Student: What is the starting design, and how does it sit on its target?

The target is an Ltp family lipoprotein from Streptococcus, or possibly one domain of it: MSKLGIYDQLTSDVEKYAAEDAQYAVDHLKANYKKAALKRAKSYYKIMHMSKQDIYDQLSNENGDKFTAEQAQYAIDHAKLDYKKSALEKAKSYKKTLDLSSDEIYEQLTSEHRAKFTTEEAQYTIDHLND

The binder is a nanobody: QVQLVESGGGLVQPGGSLRLSCAASGFTLSDYTMSWVRQAPGEGFEWVSSIILRGRTQDGDSAKGRFTTSRDDAKNTLYLQMSNLQPEDTGVYYCATTNDPLDRGLFNSWGQGTQVTVSS

Predicted structure:
């Protein structure tokens, strides 16, 4: 992917799995792209605790993974992921690493240009963050 | 059309100062996490700093105590004020967008960079 040339060297974990997935997609251009998108979606969830909408947007990004809208939709529909759980893991990281308050965590989680979790998912995390 | 244009680089002596600018068009800077990253010749990219929600900043180890990240929402422009520059600060400086301040490698958009050279 085009942004890989500048950014792949900035991260260890994201660069490692993103590079592997990108090479797989390139090598299997005529292969089942829906299956590749699904594998990529599960990796984003497991490694980066991303929201459903953020995974969709990253999969279909012209400067990113470049899956079609249909392939990205297939991936999020079939991945069967628990986004309350990923929102909670993300919220814990914001508190631990960035020392965000509950209000800041909620805003970061729900903003449409940030983590893009639903309000229900974000409220769940606020209710359980100190458990 | 989303664009980021860095400027303000140049040649400075050790101990000198520079202010870099990143002009954004096609989107509102304050809606995103914005980062400065740099690349020294022959090296990988190094995260320098980010400005996250509500204008809070996060600094990488190389930036602490020397660099200040800010933005001007009216001009839709990100700034990096660099002071006490040293030769190891030489490189190309980029601004970039991300959705998440913990993600230092998934950038949605980036500029073409501005060269900073600190003479030995």
């Amino acid at each position: 992917m085009s942004k890989l040339g500048i950014y792949d060297q900035l991260t260890s974990d994201v660069e490692k799995y993103a590079a592997e997935d990108a090479q797989y997609a390139v090598d299997h251009l005529k292969a089942n792209y829906k299956k590749a998108a699904l594998k990529r979606a599960k990796s984003y969830y497991k490694i980066m605790h991303m929201s459903k909408q953020d995974i969709y947007d990253q999969l279909s990004n012209e400067n990113g993974d470049k899956f079609t809208a249909e392939q990205a939709q297939y991936a999020i529909d079939h991945a069967k992921l628990d986004y309350k759980k990923s929102a909670l893991e993300k919220a814990k990281s914001y508190k631990k690493t960035l020392d965000l308050s509950s209000d800041e965590i909620y805003e970061q989680l729900t903003s449409e240009h940030r983590a893009k979790f639903t309000t229900e998912e974000a409220q769940y995390t606020i209710d359980h963050l100190n458990d | 059309q989303v664009q980021l244009v860095e400027s303000g680089g140049g040649l400075v002596q050790p101990g000198g100062s520079l202010r870099l600018s990143c002009a954004a068009s096609g989107f509102t800077l304050s809606d995103y996490t914005m980062s400065w990253v740099r690349q020294a010749p022959g090296e990988g990219f190094e995260w320098v700093s980010s400005i996250i929600l509500r204008g809070r900043t996060q600094d990488g180890d190389s930036a602490k105590g020397r660099f200040t990240t800010s933005r001007d929402d009216a001009k839709n422009t990100l700034y990096l004020q660099m002071s006490n520059l040293q030769p190891e600060d030489t490189g190309v400086y980029y601004c970039a967008t991300t959705n998440d301040p913990l993600d230092r490698g998934l950038f949605n958009s980036w500029g073409q960079g501005t060269q900073v050279t600190v003479s030995s």

Tutor: The structures and outcomes we discuss are all computed predictions, with nothing measured. Numbering runs sequentially along each chain, without an antibody scheme.

The binder's CDR1 lies against the target's H113 and R114 loop. In CDR2, R54 and R56 form salt bridges with the target's E107 and E104, while L53 packs alongside. In CDR3, D100 pairs with the target's K90, and L102 rests on the target helix carrying S93, Y94, T97 and L98.

Student: What does D100R+F107Y do to the binder?

Tutor: It ranks far worse than the start, and the model cannot place it confidently. The binder's D100 had a salt bridge to the target's K90 and a hydrogen bond to Y94, whereas F107 had no stable contact. Arginine would put a positive charge beside that lysine, a plausible cause, though this mutant cannot separate the swaps.

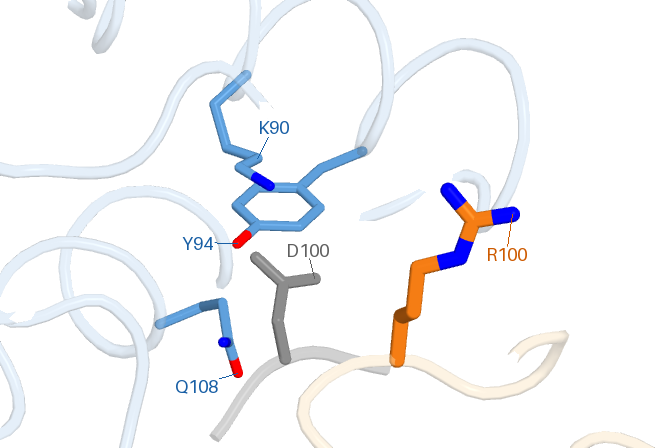
D100R overlaid on the earlier pose, with the old side chain gray, the new one orange, and target residues K90, Y94 and Q108 blue. In every panel, a dashed line is a polar contact in that particular model; the description keeps to bonds found in a majority of the models.

Student: And D100F+G105I?

Tutor: This mutant is predicted to bind far worse, with no reliable pose. Phenylalanine cannot reproduce the aspartate's salt bridge or hydrogen bond. The binder's G105 only grazed the target's Y7, but isoleucine adds bulk and restricts the backbone, so either swap could be responsible.

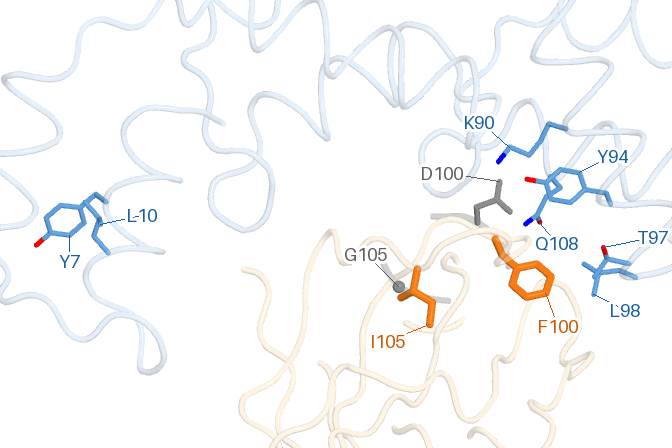
D100F+G105I, with target residues including Y7, K90 and Y94.

Student: How about D31L+R56E?

Tutor: The pair is predicted to weaken binding greatly, leaving the pose uncertain. The binder's D31 packed against the target's H113, while R56 paired with E104 and hydrogen bonded to the backbone of L98. Glutamate would set acid against acid, which I suspect matters more, but the leucine may contribute.

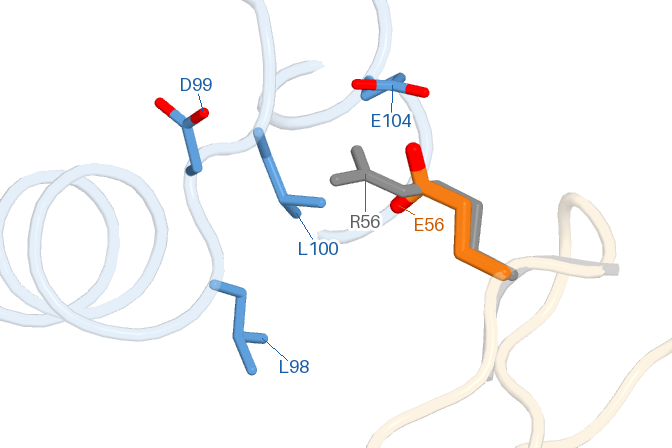
R56E overlaid on the earlier pose, near the target's L98, D99, L100 and E104.

Student: What happens with Y32R+F107D?

Tutor: It ranks far worse, and no dependable pose emerges. The binder's Y32 both packed on and hydrogen bonded to the target's H113. Arginine gives up that ring and brings positive charge near the target's R114. Meanwhile, F107D replaces an aromatic group with an acid, and the two effects cannot be told apart.

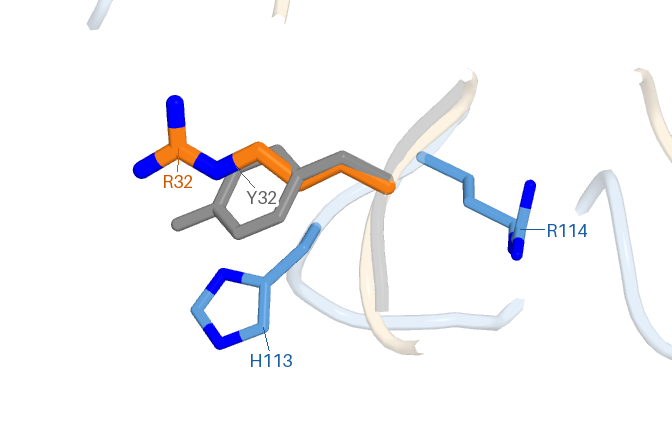
Y32R overlaid on the earlier pose, beside the target's H113 and R114.

Student: And S30G+F107D?

Tutor: Predicted binding is far worse here too, without a trustworthy pose. The binder's S30 bonded to the target's R114 through its backbone, which glycine retains, albeit with more flexibility. F107D is common to both mutants, so the aspartate may disturb CDR3, though it is never tested alone.

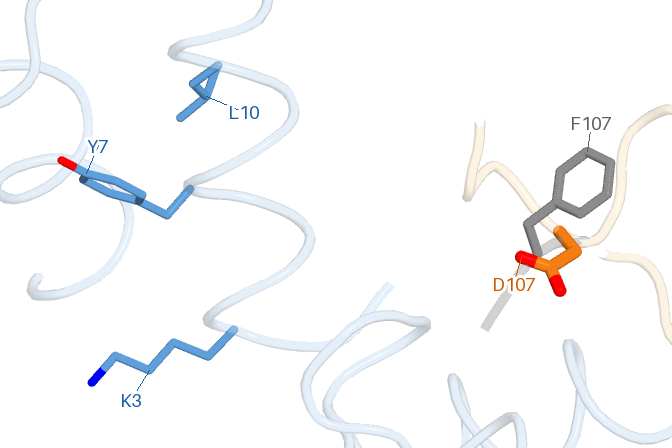
F107D, shown with the target's K3, Y7 and L10.

Student: What about D103I+L106D?

Tutor: It ranks about the same, so the start remains the running best. Both original residues packed on the target's M48; isoleucine still does, while the new aspartate makes no lasting contact. The binder's N99 gains a hydrogen bond to the backbone of the target's R114, but D100 loses touch with the target's Y94. These changes may offset each other.

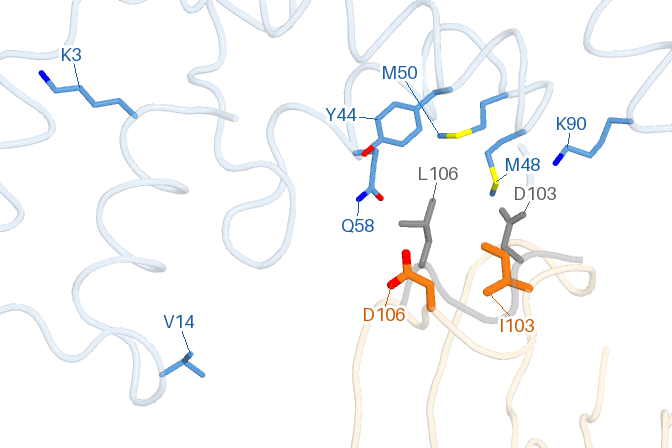
D103I+L106D, with target residues including Y44, M48, M50 and K90.

Student: What does F107Y do alone?

Tutor: It ranks better and becomes the running best. Neither ring contacts the target consistently, and the binder's D31 stops packing on the target's H113, so the contacts do not explain the gain. The result does point to D100R as the damaging swap in the first mutant.

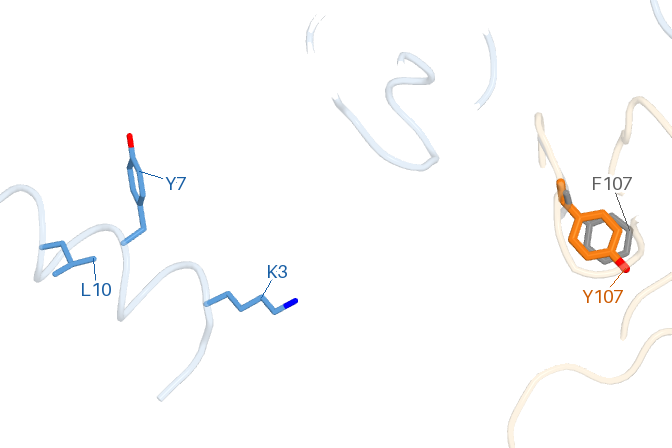
F107Y, shown with the target's K3, Y7 and L10.

Student: What if Q58I+T98M is added to that?

Tutor: The pair is predicted to strengthen binding and joins F107Y in the running best. The binder's residue 58 packs on the target's L98 before and after, and isoleucine may be the more suitable partner for a leucine. The binder's residue 98 just brushes the target's H113 either way. Its R56 loses contact with the target's D99 backbone and L100, and its P101 with L98. Neither swap can take the credit alone.

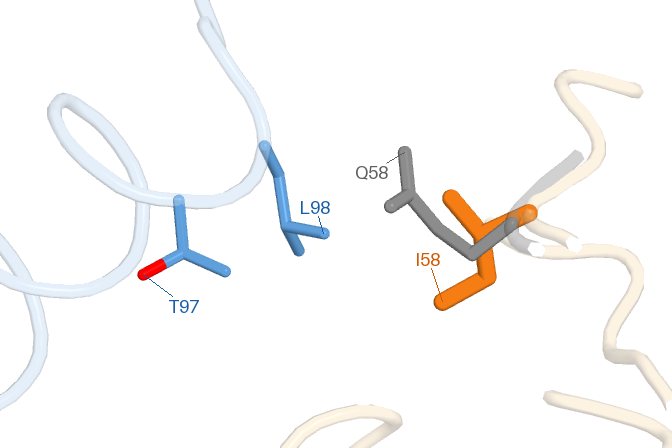
Q58I beside the target's T97 and L98.

Student: How does L102Y+N108G fare?

Tutor: It ranks worse than the running best. Tyrosine keeps much of the leucine's packing and adds hydrogen bonds to the target's T97 and the backbone of S93. However, glycine loses the backbone hydrogen bond that the binder's N108 made to the target's N63, and the binder's T33 lets go of the target's R114. The larger ring or the more flexible backbone may shift the fit; added hydrogen bonds do not guarantee a gain.

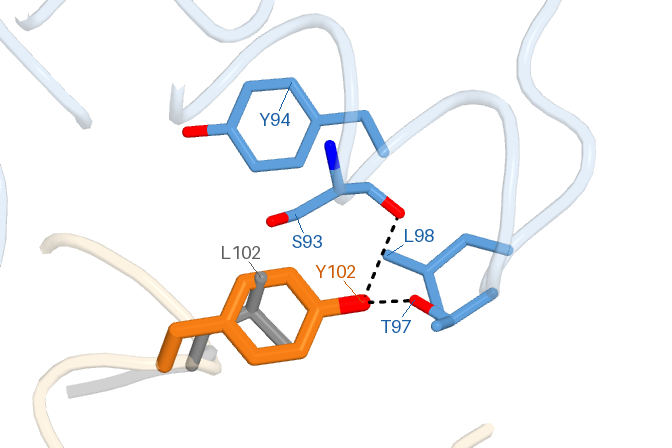
L102Y against the target's S93, Y94, T97 and L98.

Student: And M34V+D103N?

Tutor: This mutant is predicted to bind better, and both swaps are carried forward. In the previous running best, the binder's D103 had a salt bridge to the target's K90 but also sat near the target's acidic D54. Asparagine hydrogen bonds to K90 instead, still packs on M48 and now reaches M50. Relief of charge repulsion is a reasonable inference, although M34V, with no steady contact before or after, could help from within the fold.

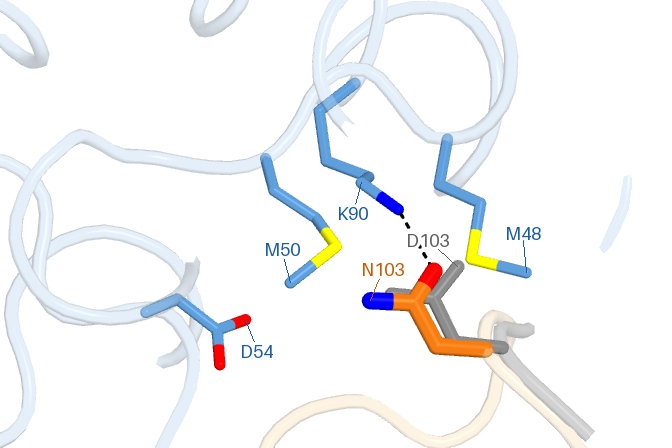
D103N among the target's M48, M50, D54 and K90.

Student: What does D100A do?

Tutor: On its own it is predicted to weaken binding severely, and the model finds no convincing pose. Alanine removes the carboxylate that engaged the target's K90 and Y94. Since it adds neither bulk nor positive charge, losing the aspartate's interactions appears to be enough.

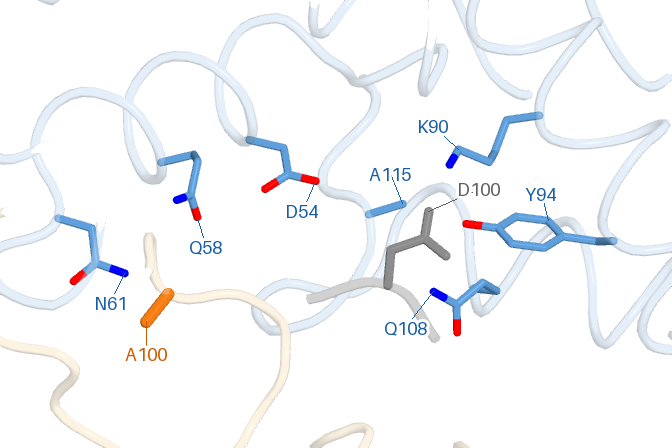
D100A overlaid on the earlier pose, with target residues including K90, Y94 and Q108.

Student: How about T33Y+N103F?

Tutor: It ranks far worse than the running best. Tyrosine trades the threonine's hydrogen bond to the target's R114 for one to Q108, and packs on both. Phenylalanine keeps the target's M48 but loses M50 and the bond to K90. Elsewhere the binder's D31 gains contacts while L53, I58 and N99 shed some, suggesting that one or both bulky rings displace the loops.

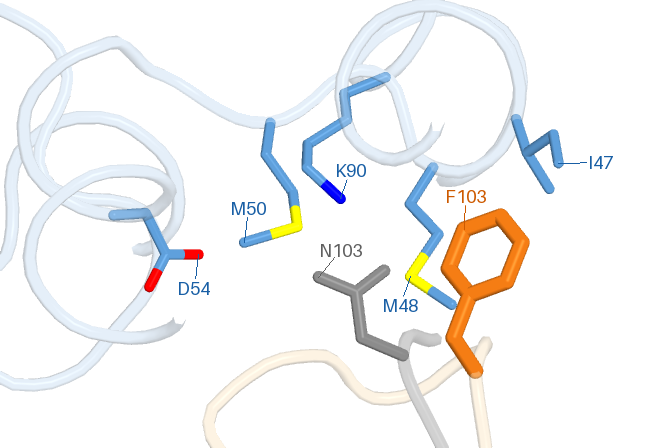
N103F with the target's I47, M48, M50, D54 and K90.

Student: And R54N+D100T?

Tutor: Binding is predicted to be far worse, and the pose is unreliable. Neutral replacements cannot form the salt bridges from the binder's R54 to the target's E107, or from its D100 to the target's K90. Given the alanine result, D100T could suffice, so the cost of R54N remains unknown.

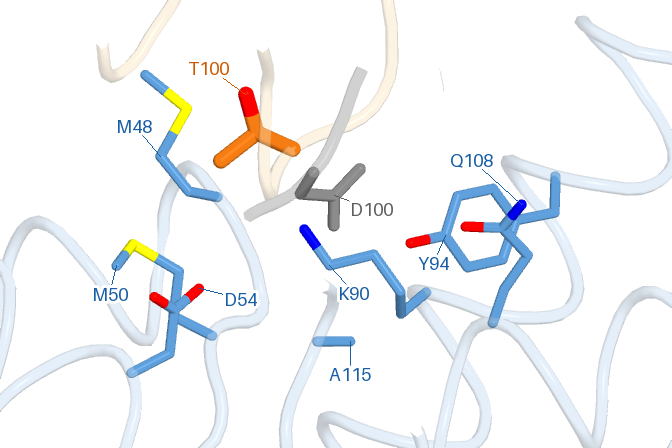
D100T, with target residues including D54, K90 and Y94.

Student: What happens with R56N+N103V?

Tutor: The mutant ranks worse. The shorter asparagine at binder position 56 scarcely reaches the target's E104, losing the salt bridge and the bond to the L98 backbone. Valine packs on the target's M48 but gives up M50 and K90. The binder's L106 and N108 also lose contacts. Either swap could account for the decline.

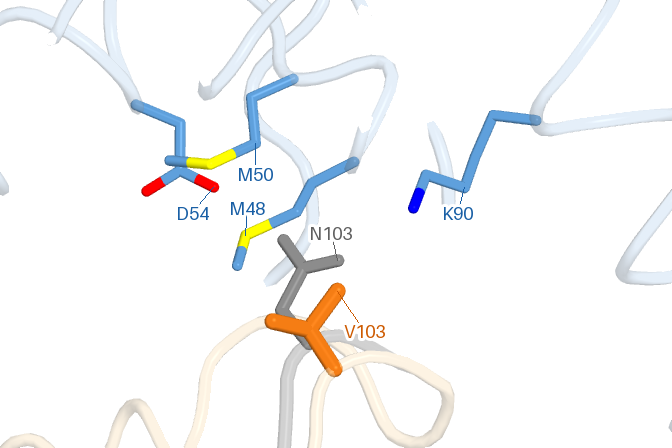
N103V near the target's M48, M50, D54 and K90.

Student: And L102P?

Tutor: It is predicted to bind far worse. The binder's leucine covered the target's S93, Y94, T97 and L98, whereas proline touches only Y94. Its short ring probably leaves that patch poorly filled, and it may also distort the loop.

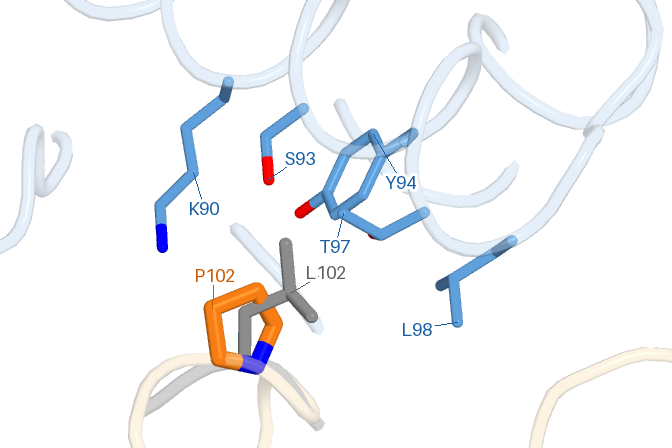
L102P with the target's K90, S93, Y94, T97 and L98.

Student: Which design is best overall?

Tutor: The one carrying M34V+Q58I+T98M+D103N+F107Y, which ranks far better than the start and has a confidently predicted interface.

Its sequence is: QVQLVESGGGLVQPGGSLRLSCAASGFTLSDYTVSWVRQAPGEGFEWVSSIILRGRTIDGDSAKGRFTTSRDDAKNTLYLQMSNLQPEDTGVYYCATMNDPLNRGLYNSWGQGTQVTVSS

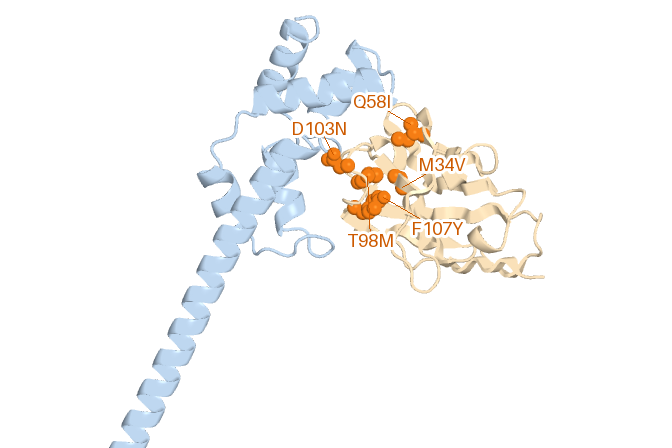
The whole final complex, with the target pale blue, the binder pale orange, and side chains that differ from the start as orange spheres.

Student: So what does this target want from a binder?

Tutor: The predictions most clearly favor aspartate at binder position 100, facing the target's K90 and Y94, and leucine at 102, covering the neighboring helix surface. Alanine at 100 and proline at 102 each rank far worse alone.

With less certainty, because the swaps come in pairs, they favor arginines at binder positions 54 and 56 for the target's E107 and E104, and Y32 and T33 for its H113 and R114 loop. They also lean toward a hydrophobic residue at binder position 58 against the target's L98, and a neutral amide at 103 between the target's K90 and D54. Tyrosine is preferred at binder position 107, where only its backbone bonds to the target's N61 in the best design.

The predictions argue against giving up the established salt bridges or placing like charges together, and they suggest caution with an acid at binder position 107 or bulky rings at 33 and 103.